Student: What is the target, and where does the binder sit on it?

Tutor: It is a HicB-like antitoxin domain protein from a toxin-antitoxin system. The site spans several strands, their neighbouring loops and one side of a helix. All structures and binding effects here are model predictions, not experimental findings.

Student: Here is the target sequence: MAEPLRYAVIIERYDTGYGAYVPDLPGCGATAQTEDQVRERIRTAIEVHLRSLREDGDPIPKPTSLAETVEVAA

And the starting 73-residue minibinder: SLLELIDKADESNVEEIVEKFKEWLKELRIKTKSVQTQLEMIEQNKENPEGFVHFIRTQLKEFVEKILAKLSQ

The two are predicted to dock like this:
Amino acid sequence: MAEPLRYAVIIERYDTGYGAYVPDLPGCGATAQTEDQVRERIRTAIEVHLRSLREDGDPIPKPTSLAETVEVAA
Amino acid sequence: SLLELIDKADESNVEEIVEKFKEWLKELRIKTKSVQTQLEMIEQNKENPEGFVHFIRTQLKEFVEKILAKLSQ
Repeated sequence: MAEPLRYAVIIERYDTGYGAYVPDLPGCGATAQTEDQVRERIRTAIEVHLRSLREDGDPIPKPTSLAETVEVAA
Repeated sequence: SLLELIDKADESNVEEIVEKFKEWLKELRIKTKSVQTQLEMIEQNKENPEGFVHFIRTQLKEFVEKILAKLSQ
């Protein structure tokens, strides 16, 4: 009973664009000029990262992180 | 060292850091698909200067640390 792997993604906003990374996949990240672009690029980056691990015979890290936002008073 | 340069990455030295990373890989004779992917990601991310510096300081650092950890096993 296999389910798809679900990796948490952190998106960071900079003055000149966006970055994204995956806490459970060391070295997996992307940058882009817009949030929509970085969301697409990190998805591709994850797929390529996992393919490279499999081709190298390395274990696939299990997803263990969750990303959540919390509303607080300003 | 390479990790020291990465910790001090900014827009003025990111290209030097990339060249040092490539030299470091050559000295270690590492040619895995994961390394190839990392080099491709570096090239794709150069177009976003601020984001590229952050990528180097974080993601490249973690990748280098992962390689070093494997070598110590």

So, G51F in the binder: good idea or bad idea for binding?

Tutor: Neither, really. Predicted binding holds steady. G51, in binder helix 4, only grazes target Y14 and T31, while phenylalanine rests against both, plus G19 and A20. However, binder H54 loses target Y14 and binder F55 loses target G29, which may cancel the gain. The starting design remains the parent, the best so far, on which each mutant is built.

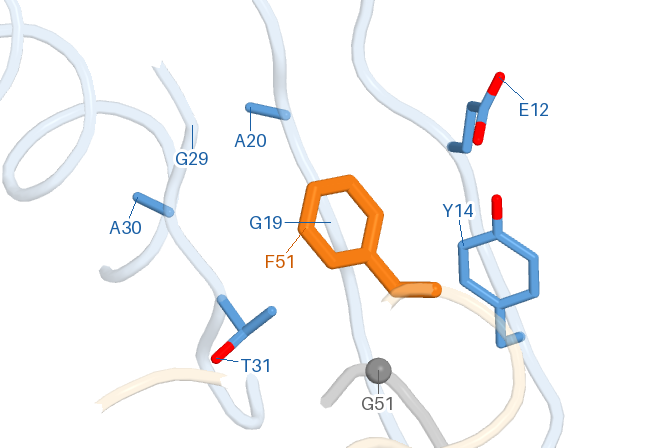
G51F near target Y14, G19, A20 and T31, with the old side chain gray, the new one orange and target residues blue. Here and below, any dashes link polar atoms that lie close in one sampled model; the discussion ignores those that don't recur across predictions.

Student: Does S34T+N48V leave binding unchanged?

Tutor: No, predicted binding goes down. In the parent, S34 hydrogen-bonds to target D56, and N48 to target T31. The mutant cannot be placed reliably, so contacts don't reveal which change hurts. The parent stays.

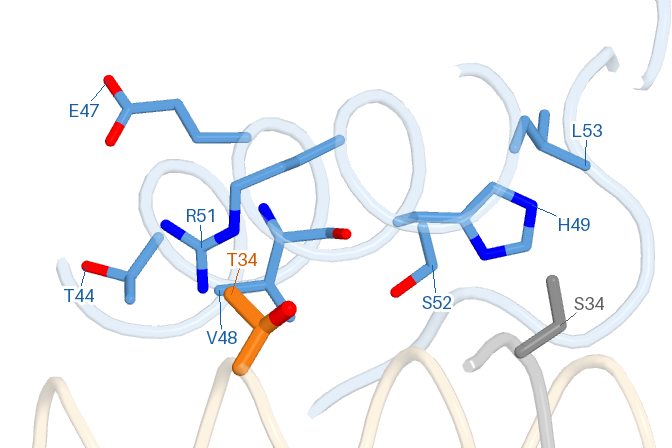
S34T laid onto the parent's pose, near target H49, S52 and L53.

Student: What's the binding outcome of N48P+Q59Y?

Tutor: A predicted reduction, so both are dropped. Proline removes the amide that bonds to target T31, and tyrosine replaces the one that bonds to the backbone of target G27 and C28. Those losses may matter, but the mutant's position is too uncertain to tell.

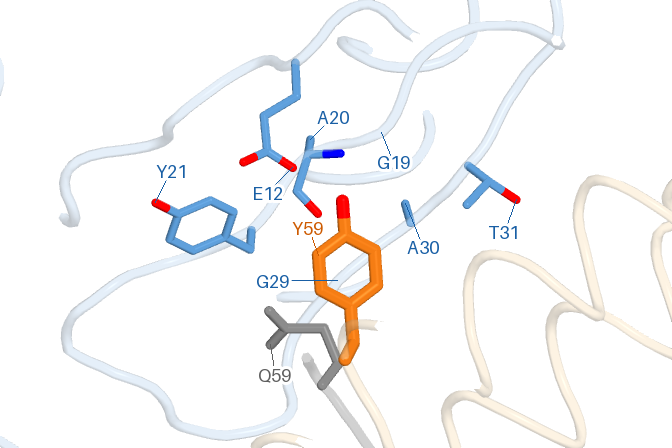
Q59Y near target E12, Y21 and G29.

Student: Rate Q44E as positive, negative, or null for affinity.

Tutor: Null, most likely, by the prediction. Both side chains at this helix 3 position merely brush target R41, so the new negative charge forms no salt bridge. Q44 stays.

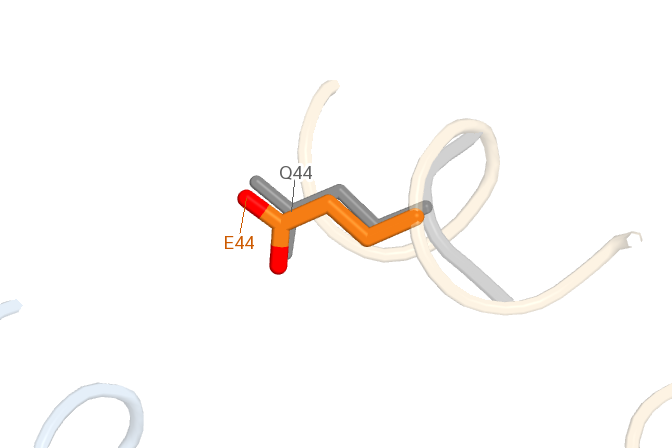
Q44E, with no target residue close enough to be drawn.

Student: And K33R: good idea or bad idea?

Tutor: Neither; modelled binding holds steady. Arginine preserves lysine's contacts with S52, E55 and D56 on the target helix and adds a salt bridge to E55. Elsewhere, binder E50 loses a hydrogen bond to the backbone of target T16. K33 stays.

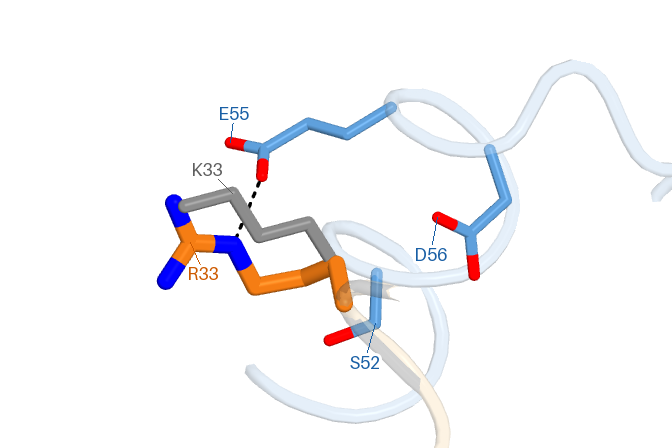
K33R beside target S52, E55 and D56.

Student: Does Q38V+G51F leave binding unchanged?

Tutor: No, computed binding goes up. In helix 3, valine settles against target G27, which glutamine hardly reached, and F51 again covers target Y14, G19, A20 and T31. Binder S34 also gains packing against target S52 and L53. Since G51F alone is neutral, valine seems to make the difference, by itself or together with the ring. This becomes the parent.

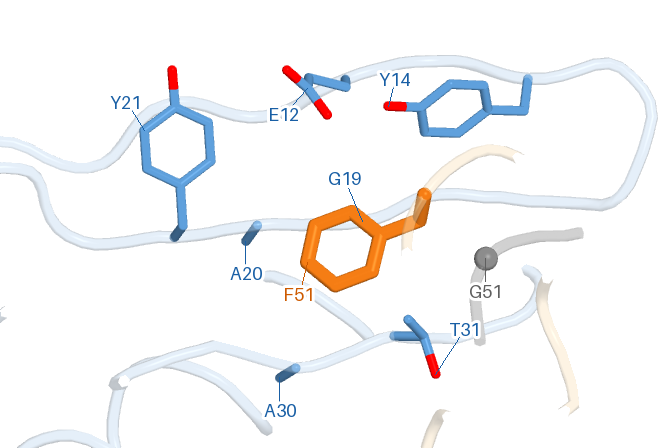
G51F among target Y14, G19, A20, Y21 and T31.

Student: What's the binding outcome of N48V alone?

Tutor: A large predicted improvement, and it is carried forward. In this parent, the loop asparagine leans on target T31 without hydrogen-bonding to it. Valine reaches target Y14, T16 and G17 as well, and binder P49 gains contact with target T16. Burying an amide without a partner is costly, so a compact nonpolar group probably suits this spot better.

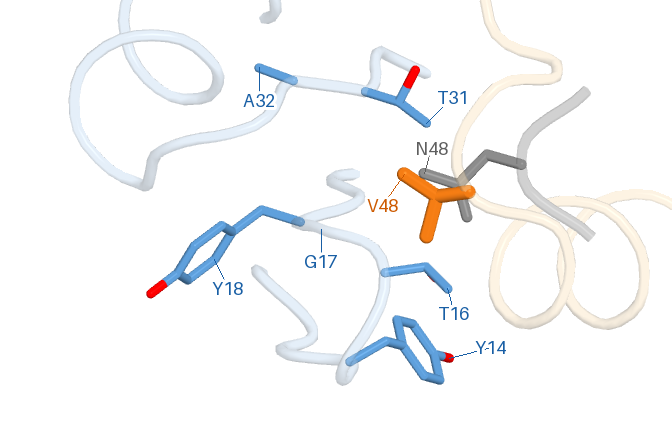
N48V near target Y14, T16, G17 and T31.

Student: Rate T32N+Q59S as positive, negative, or null.

Tutor: Null is the prediction. Binder loop residue 32 touches target D56 either way. At binder position 59, serine trades glutamine's packing against target Y21 for a hydrogen bond to the backbone of target G27, while binder V48 and P49 let go of target T16. The exchange looks about even, and the parent stays.

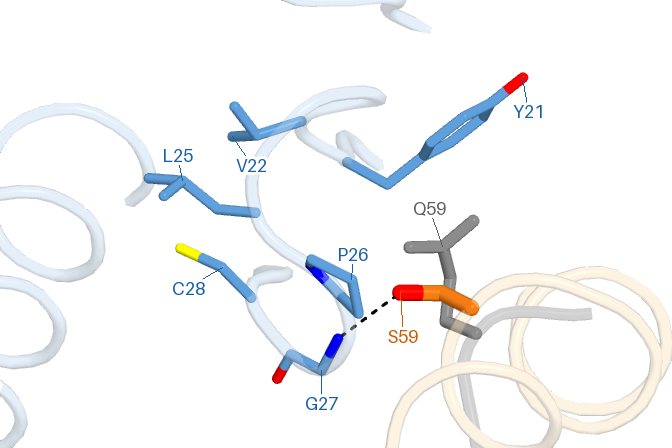
Q59S near target Y21, G27 and C28.

Student: F51T: good idea or bad idea for binding?

Tutor: Bad idea; predicted binding drops sharply. The parent's ring spans target Y14, G19, A20, Y21 and T31, and the mutant has no dependable pose. A branched, polar side chain may sit poorly on that patch. F51 stays.

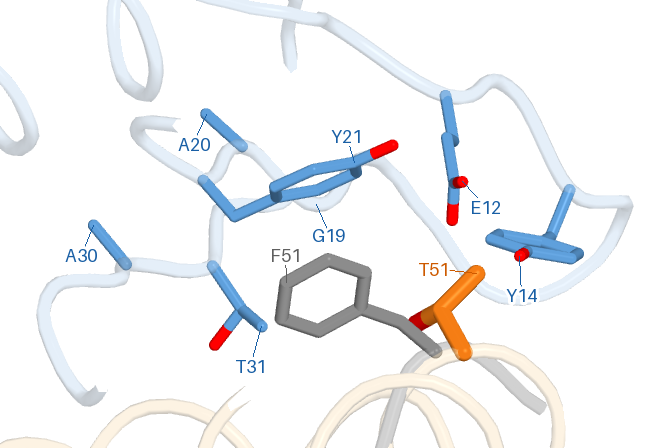
F51T laid onto the parent's pose, near target Y14, G19 and Y21.

Student: Does F51Y leave binding unchanged?

Tutor: No, modelled binding goes far down, and F51 stays again. Tyrosine adds only a hydroxyl, which might find neither room nor a partner where the ring meets target G19 and A20. That is an inference, since the bound arrangement is unresolved.

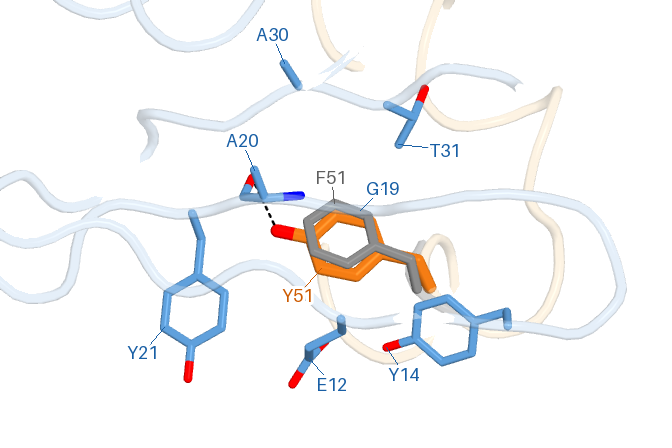
F51Y near target Y14, G19, A20 and Y21.

Student: What's the binding outcome of S34E+V38E+E50S+F55Y?

Tutor: A large predicted reduction, so none is kept. In the parent, S34 bonds to target D56, V38 meets target G27, E50 bonds to target T16, and F55 lies on target Y21, G27 and C28. The new glutamates could repel D56 or bury a charge against G27, but with four changes and no trustworthy pose, none can be singled out.

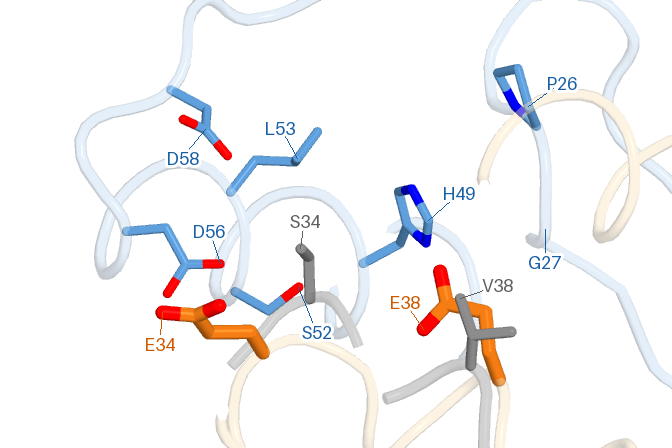
S34E+V38E laid onto the parent's pose, near target G27, L53 and D56.

Student: Rate F51A+E62A for affinity: positive, negative, or null?

Tutor: Positive, most likely, as computed, and this is the new parent. A51 retains only target Y14, A62 touches target P26 as glutamate did, and binder F55 shifts from target C28 to G29. These contacts don't explain the gain, and neither change is isolated. Still, alanine is tolerated here, so threonine's trouble probably goes beyond losing the ring.

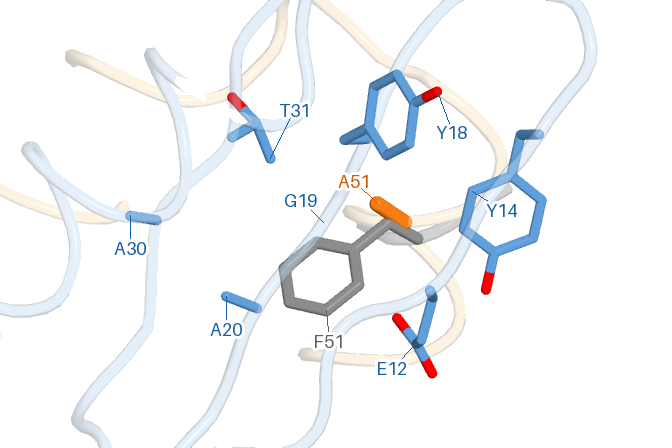
F51A near target Y14, G19, A20 and T31.

Student: Now S34T alone: good idea or bad idea?

Tutor: Good idea, predicted affinity rises. Threonine, early in helix 3, keeps serine's hydrogen bonds to target D56, adds others to the backbone of target S52 and L53, and nestles against L53. Its methyl may fill space while orienting the hydroxyl. It is carried forward. S34T+N48V is unfavorable in the starting design, yet each helps later, so the surrounding residues evidently matter.

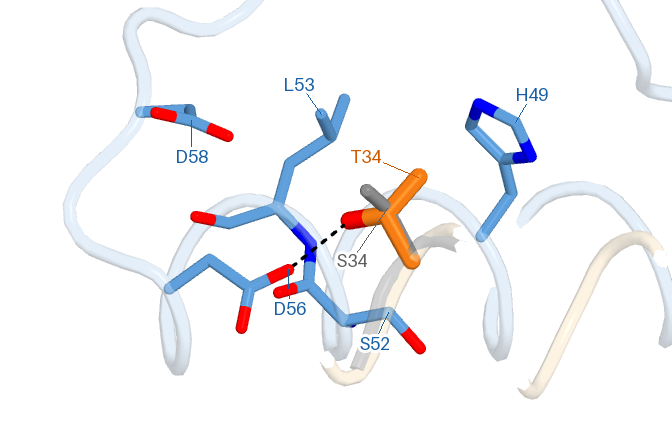
S34T beside target S52, L53 and D56.

Student: Does N45A+A51F+H54K+K66Y leave binding unchanged?

Tutor: No, binding is expected to go up. A45 gives up asparagine's hydrogen bonds to target T31, but binder Q44 now bonds there. F51 restores broad coverage of the target strands. K54 replaces histidine's hydrogen bond to target E12 with a salt bridge, and Y66 hydrogen-bonds to target D58, whereas lysine scarcely met the target. All four pass to the new parent, with no way to divide the credit.

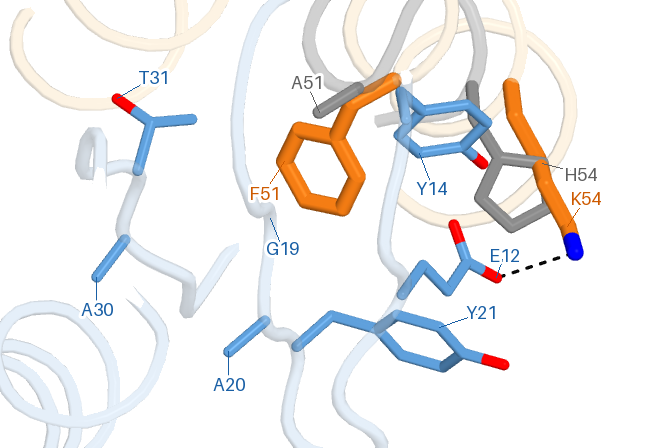
A51F+H54K near target E12, Y14, G19 and Y21.

Student: What's the binding outcome of T34L+K54N?

Tutor: No meaningful shift in the prediction. Leucine loses threonine's side-chain hydrogen bonds, but lies against target H49, S52 and L53 and keeps the backbone bond to D56. Asparagine forfeits the salt bridge to target E12. Added packing may offset the polar losses. The parent stays.

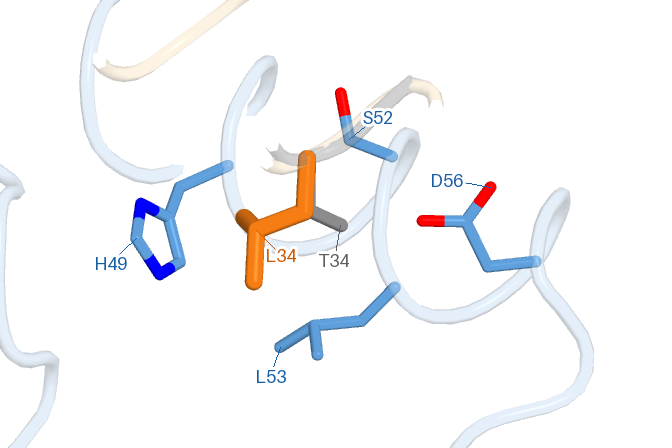
T34L beside target H49, S52, L53 and D56.

Student: Rate K70R as positive, negative, or null.

Tutor: Null, going by the model. Either residue, late in helix 4, forms a salt bridge with target D58. Arginine also touches target P59, to no evident benefit, so K70 stays.

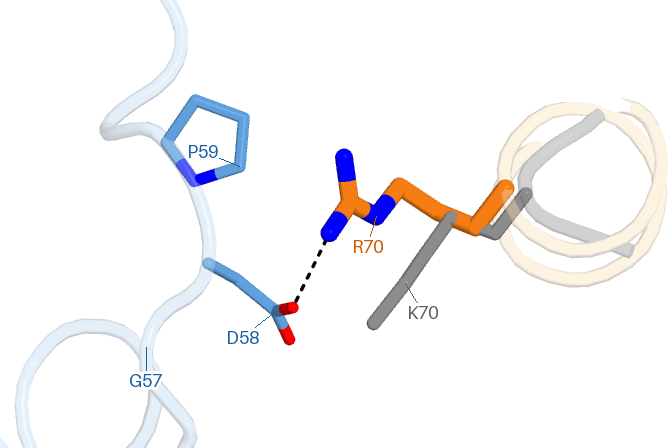
K70R near target G57, D58 and P59.

Student: P49Q+F51L: good idea or bad idea?

Tutor: Bad idea; computed binding drops steeply. Glutamine nearly loses proline's contact with target T16. Leucine holds target Y14 and T31 but misses G19, A20 and Y21, and binder F55 also leaves target Y21. Thinner packing may contribute, though the A51 design manages with less at that position, so leucine alone can't be blamed. Neither is kept.

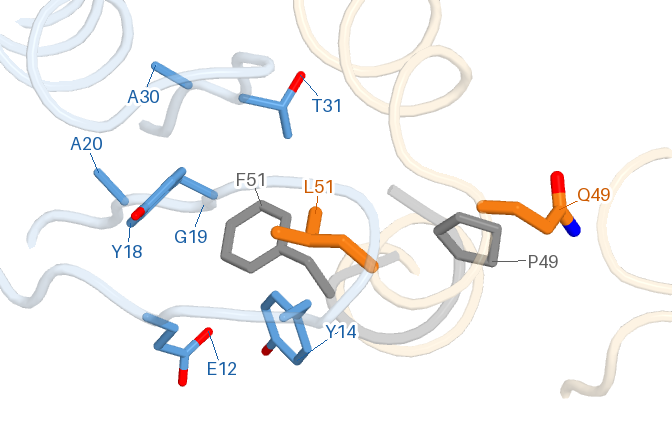
P49Q+F51L near target Y14, G19, A20 and T31.

Student: Which design is best overall?

Tutor: The current parent, which differs from the start by S34T+Q38V+N45A+N48V+G51F+H54K+E62A+K66Y. It is predicted to bind far better, with a confidently modelled interface.

Its sequence is: SLLELIDKADESNVEEIVEKFKEWLKELRIKTKTVQTVLEMIEQAKEVPEFFVKFIRTQLKAFVEYILAKLSQ

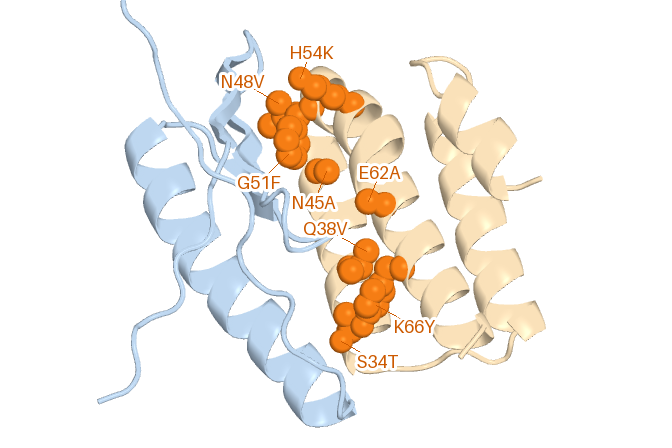
The whole final complex, with the target pale blue, the binder pale orange and side chains that differ from the start as orange spheres.

Student: So what does this target want from a binder?

Tutor: The predictions favor nonpolar packing over its strands and adjoining loops, where glycines let side chains approach the backbone closely. Valine at binder position 48 has the clearest support, accompanied by V38 against target G27 and F55 against target Y21, G27 and C28. At binder position 51, phenylalanine gives broad coverage, although alanine also appears in an improved mutant.

Against the target helix, they favor threonine at binder position 34, combining hydrogen bonds with packing. Binder K54 and K70 pair with target E12 and D58, though the value of each salt bridge is not isolated, and swapping lysine for arginine at binder position 33 or 70 adds nothing evident.

They argue against threonine or tyrosine at binder position 51. Less certainly, because these come in combinations, they disfavor glutamate at 34 and 38, N48P+Q59Y and P49Q+F51L. They also favor retrying a change once the parent has improved, since T34 and V48 both first appear in a losing mutant.